# A minibinder against a VOC domain protein, edit by edit

The target is a VOC domain-containing protein from Actinomycetes: MTTSAMPPDVSGFGRVTQIAWVTDDLDATEAMLSAVFGVKKWTRIPDVHFGPETCTYRGAPADFTATIALSYLDDMQLELILPVSGTSIYTEFLERNSAGLHHVCVEPPDLDVALDHATSQGMEVVQDGVMPGGMRFAYLSAPAAALPYMELVFVPPEIRAFYDYIKNEQA

The starting binder is a helical miniprotein of 68 residues: MEEEEEEELVEELEELLEEVEEEGDEDDVEFLRSMVENNPDDPDFLRFVLRVFAPRHNDEFLEALREE

The site has two sides. A target helix presents I159, A161, F162 and Y165 between the acidic E158 and E169. Beside it, a strand carries T43, R44 and I45, flanked by loop residues K41, P46 and D47. The binder approaches mainly with its helices 2 and 3.

Every structure and binding effect here comes from computation, not from measurement.

## Binder helices 3 and 4

The binder's V49, in helix 3, has no steady contact with the target. Is V49→I predicted to favour binding or disfavour it? It favours it, and this design becomes the running best. I49 makes no steady contact either, so the contacts do not explain the gain. Perhaps the extra carbon improves packing within the binder.

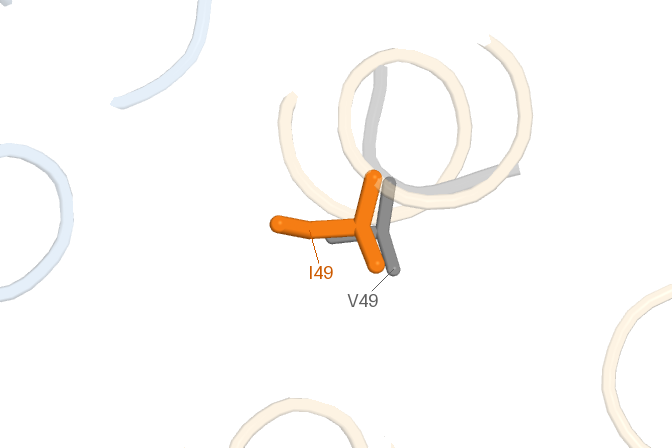
V49→I, with the old side chain gray and the new one orange; target residues, blue in these close-ups, are too distant to be drawn here. Throughout, dashed lines are the polar contacts of just the one model drawn; only those that persist from model to model count as bonds in the text.

In helix 4, R66 forms a salt bridge with the target's D47. Does the R66→L variant bind more tightly than the running best in the model? No, about as tightly, so the edit is not kept. Leucine only grazes D47, which suggests that the bridge contributes little.

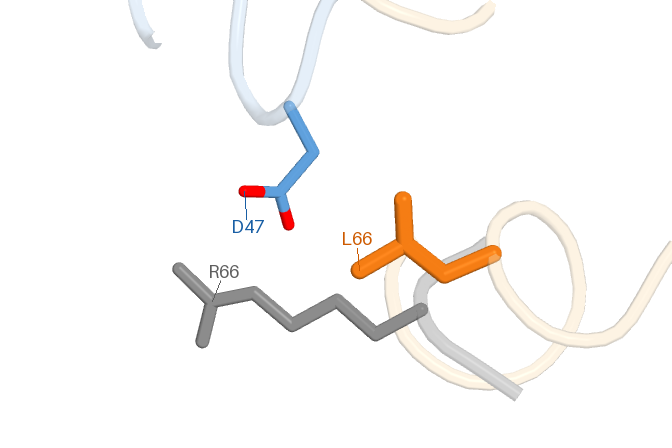
R66→L beside the target's D47.

R56, in helix 3, hydrogen-bonds to the target's T43 and forms a salt bridge with E169, though it lies near the like-charged K41. If R56→Q were the only difference from the running best, would predicted binding remain the same? No, it would fall sharply. Q56 holds no steady contact. Binder I49 now meets F162, but D27 stops packing on Y165 and L62 leaves P46. Arginine's reach and charge probably let it link the two sides of the site.

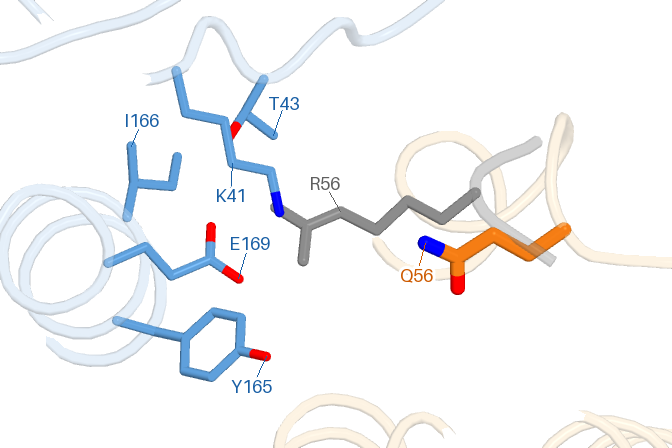
R56→Q with the target's K41, T43, Y165, I166 and E169.

## Around the target's Y165, P46 and E158

D28, in binder helix 2, makes backbone and side-chain hydrogen bonds with Y165 but sits close to the like-charged E169. Should we expect D28→L to help binding or hurt it? It hurts badly. Leucine packs on Y165, but the hydrogen bonds go and the pose shifts. Binder D27 also loses its hold on Y165, and R56 its bond to T43. The polar contacts seem to position the binder, outweighing any repulsion from E169.

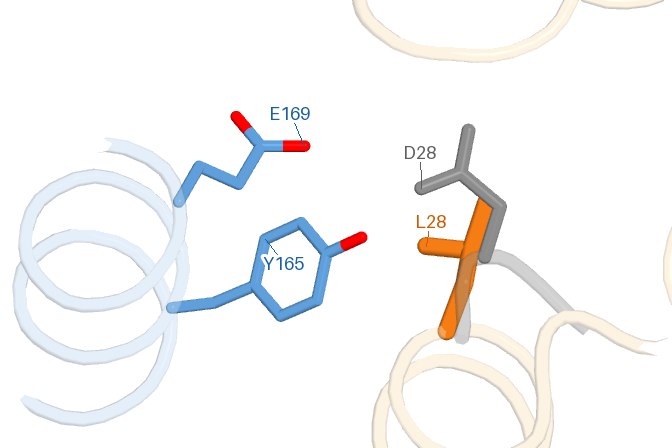
D28→L with the target's Y165 and E169.

R51, in helix 3, rests against the target's P46. Is the R51→S variant predicted to bind more tightly than the running best? No, less tightly. Serine only brushes I45 and P46. The long aliphatic stem of arginine probably covers the proline ring in a way that a short side chain cannot.

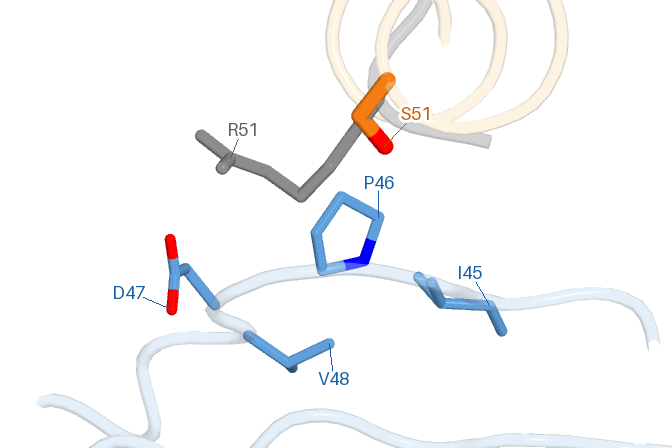
R51→S with the target's I45, P46, D47 and V48.

Return to D28 and its hydrogen bonds with Y165. With D28→F as the only difference, would computed binding stay the same? No, it would drop steeply, and the model cannot place the binder with confidence. Like leucine, phenylalanine is larger than aspartate and lacks its hydrogen-bonding oxygens, so this spot appears to need polar chemistry more than hydrophobic bulk.

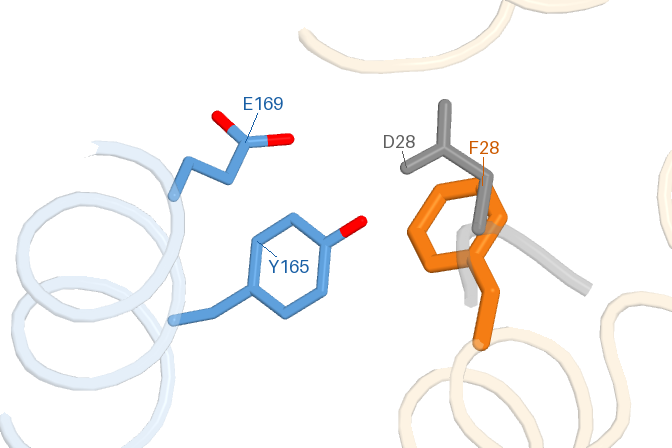
D28→F with the target's Y165 and E169.

M35, in helix 2, lightly touches the target's E158 and A161. Does M35→V favour or disfavour predicted binding? Neither, it seems, and methionine stays. Valine has no steady contact. Elsewhere, binder F31 loses A161, L62 loses P46, and R66 loses its bridge to D47, so these contacts look dispensable.

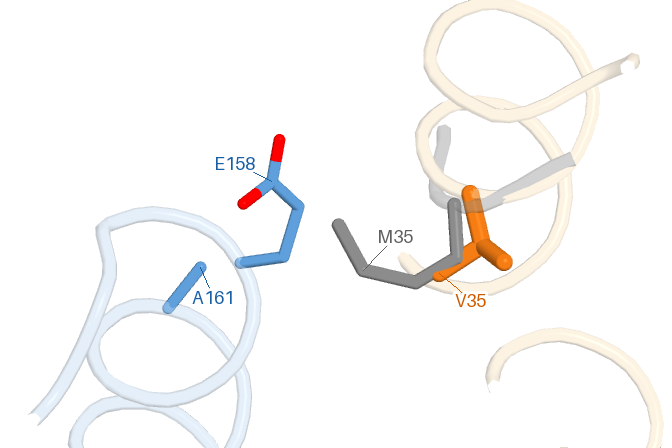
M35→V with the target's E158 and A161.

Take M35 again, with the same faint touch on E158 and A161. Would the M35→I variant be expected to bind more tightly than the running best? No, less tightly. Isoleucine also makes no steady contact, and binder L62 again leaves P46. Valine shares both losses, and both residues are β-branched, so neither feature explains the difference.

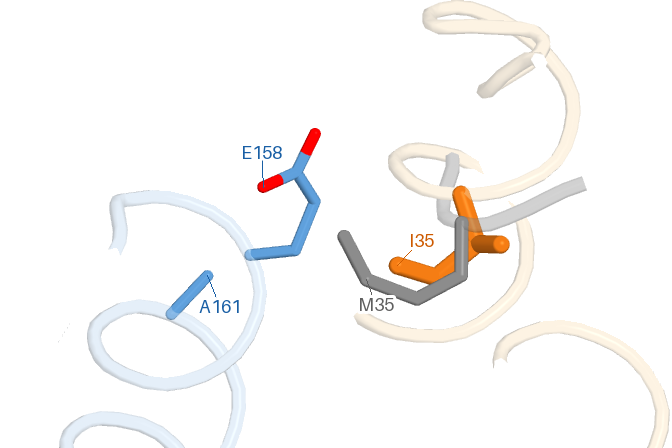
M35→I with the target's E158 and A161.

Now back to R51, lying on the target's P46. If R51→F were the only change, would modelled binding hold steady? No, it would decrease greatly. The ring scarcely reaches P46, and binder D27 stops packing on Y165. Taken with serine, this suggests that size alone is not enough. Arginine's flexibility may matter, as may its charge near the target's D47.

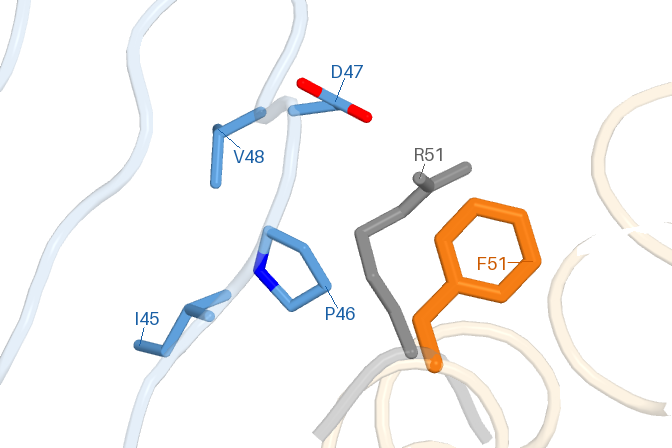
R51→F with the target's I45, P46, D47 and V48.

## Helix 3 along the target's strand

R56 still links the target's T43 and E169, close to K41. Does the model say that R56→T favours binding or disfavours it? It disfavours it. Threonine has no steady contact. Binder M35 gains packing on E158 and A161, and I49 on F162, while D27, F48 and L62 lose theirs on Y165, F162 and P46, respectively. As with glutamine, a shorter, neutral side chain apparently cannot replace arginine's link.

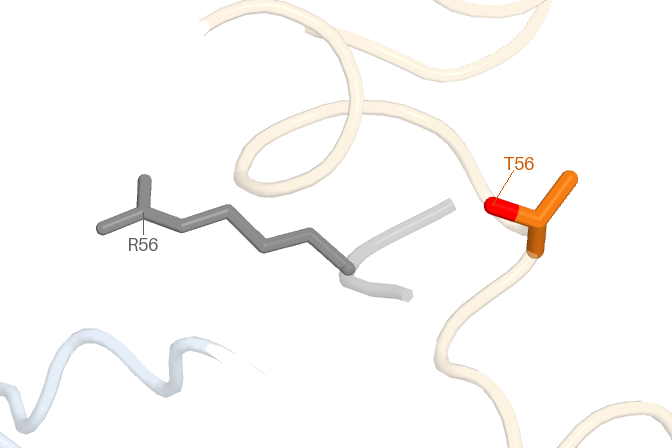
R56→T, with the old binder laid onto the new pose and no target residue close enough to be drawn.

Its neighbour P55 makes only glancing contact with the target's P46. Is the P55→Y variant computed to bind more tightly than the running best? Yes, far more tightly, and it becomes the running best, carrying I49 with it. Y55 hydrogen-bonds to the target's R44 and packs on both R44 and P46, although binder D27 no longer packs on Y165. Tyrosine likely suits this patch by offering a flat ring together with a polar tip. Removing a proline may also steady the helix.

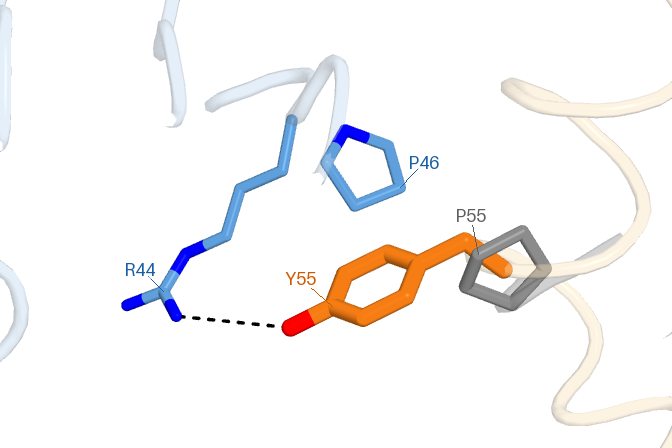
P55→Y with the target's R44 and P46.

## The periphery and the aromatic centre

L13, in binder helix 1, has no steady target contact. Were L13→F the only difference from the new running best, would predicted binding remain the same? Yes, about the same, and leucine stays. F13 does not engage the target either. Binder R51 loses its packing on P46 with no evident cost, so that contact may not be all that arginine provides.

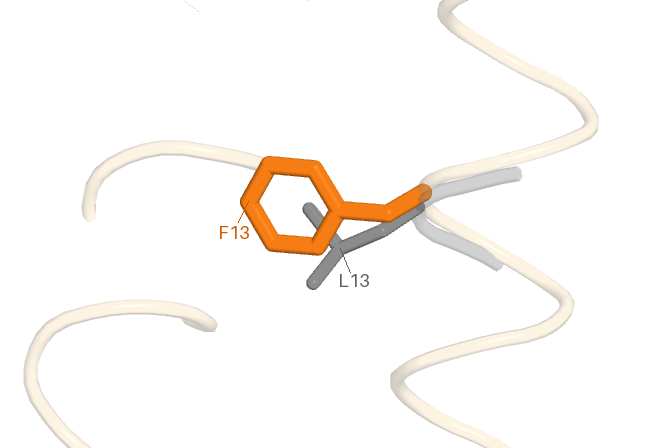
L13→F, with no target residue near enough to be shown.

In the present running best, R66 no longer contacts the target steadily. Is R66→L now expected to favour binding or disfavour it? Neither, it seems, and it is again left out. L66 makes no steady contact. Binder R51 trades packing on P46 for a hydrogen bond to the backbone of D47, and binder E67 comes near D47's like charge. Position 66 looks peripheral in both backgrounds.

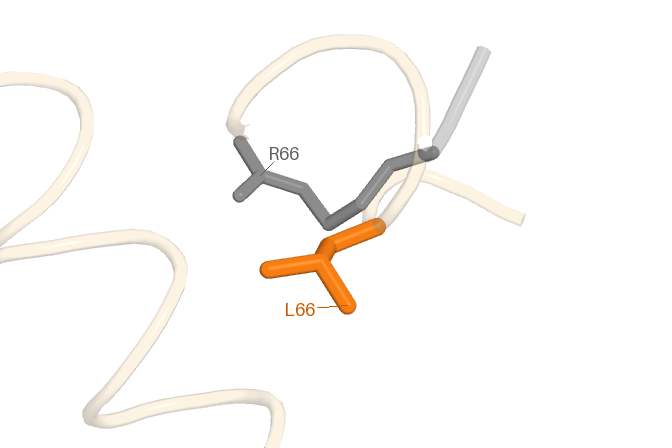
R66→L, with no target residue close enough to be drawn.

F53, in helix 3, packs against the target's F162 and Y165. Does the F53→V variant bind more tightly than the running best, by prediction? No, far less tightly, and no reliable pose emerges. Valine is hydrophobic too, but probably too small to fill the space against two aromatic rings.

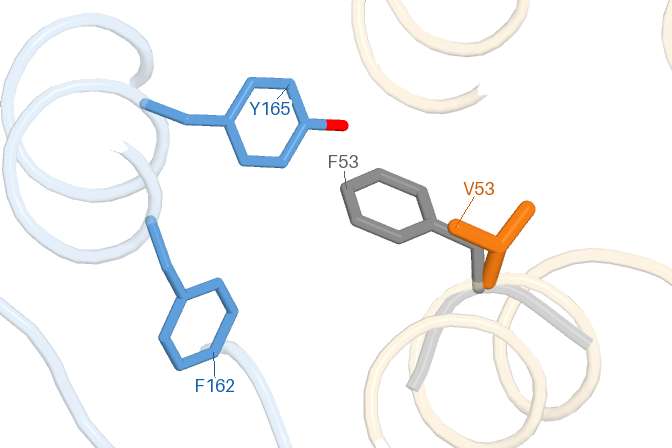
F53→V with the target's F162 and Y165.

E60, in helix 4, has no lasting contact with the target. If E60→A were the sole edit, would computed binding be unchanged? Yes, more or less, and the edit is not carried forward. Alanine makes no steady contact either, so the charge here seems to matter little.

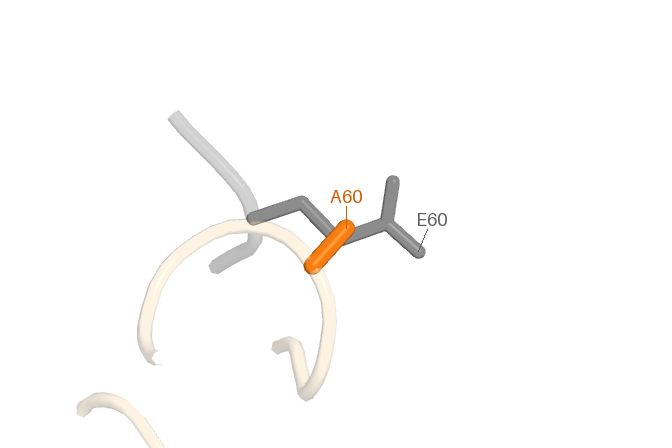
E60→A, with no target residue near enough to be shown.

F31, in helix 2, lies against the target's A161, F162 and Y165. Does F31→I favour or disfavour binding in the model? It strongly disfavours it, leaving the binder's placement uncertain. A branched aliphatic side chain presumably cannot reproduce the broad face that phenylalanine lays on the target helix.

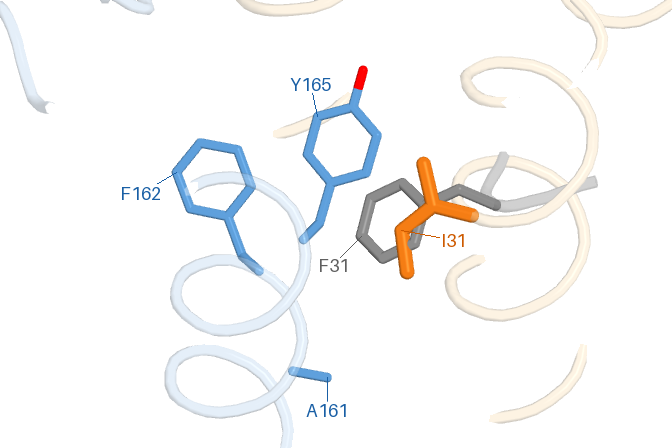
F31→I with the target's A161, F162 and Y165.

F45, in binder helix 3, packs on the target's G133, E158 and I159. Should the F45→Y variant be expected to bind more tightly than the running best? No, less tightly. Tyrosine keeps those contacts and adds a hydrogen bond to the backbone of E158, so the contacts alone do not explain the decline. Shedding water from the hydroxyl, or fitting it into a snug space, may cost more than the bond returns.

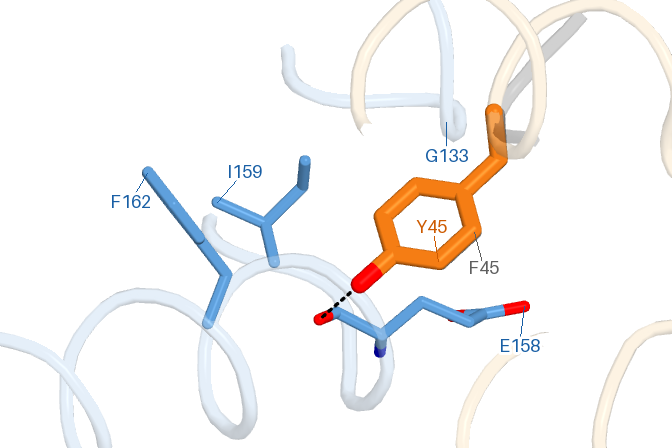
F45→Y with the target's G133, E158, I159 and F162.

D27, in helix 2, makes a backbone hydrogen bond with the target's Y165. If D27→K were the only difference, would predicted binding remain the same? Yes, about the same, and aspartate is retained. K27 keeps the bond. A main-chain contact can survive a reversal of side-chain charge, which probably explains the tolerance.

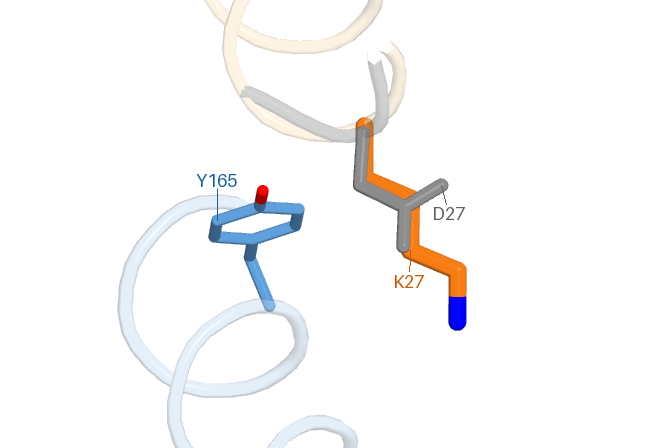
D27→K with the target's Y165.

## The whole interface

The best design overall carries V49→I + P55→Y. It is predicted to bind far better than the start, with a confidently modelled interface. Its sequence is: MEEEEEEELVEELEELLEEVEEEGDEDDVEFLRSMVENNPDDPDFLRFILRVFAYRHNDEFLEALREE

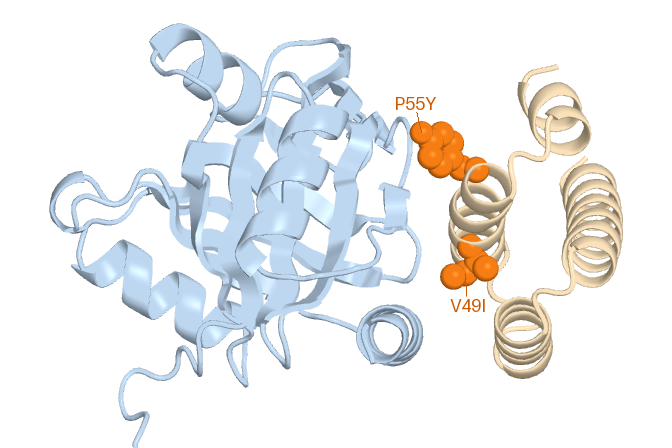
The final complex, with the target pale blue, the binder pale orange and the side chains that differ from the start as orange spheres.

What does this target want from a binder? The predictions favour a hydrophobic centre, with phenylalanines at binder positions 31 and 53 against the target's F162 and Y165, and another at 45 against G133, E158 and I159. Binder F48 and V52, never varied, cover I45 and F162. Isoleucine is preferred to valine at 49 and packs on F162 in the final model.

Around that centre, the predictions favour aspartate at 28 for hydrogen bonding to Y165, arginine at 56 to link T43 and E169, arginine at 51 beside P46, and tyrosine at 55 against R44 and P46. Binder positions 13, 27, 60 and 66 tolerate the edits tried, while 35 accepts valine but not isoleucine.

The predictions argue against shrinking the rings at 31 and 53, adding a hydroxyl at 45, putting hydrophobic bulk at 28, or giving up the arginines at 51 and 56. Even the aspartate at 28 and the arginine at 56, each near a like charge on the target, fare better in the model than the neutral replacements tried.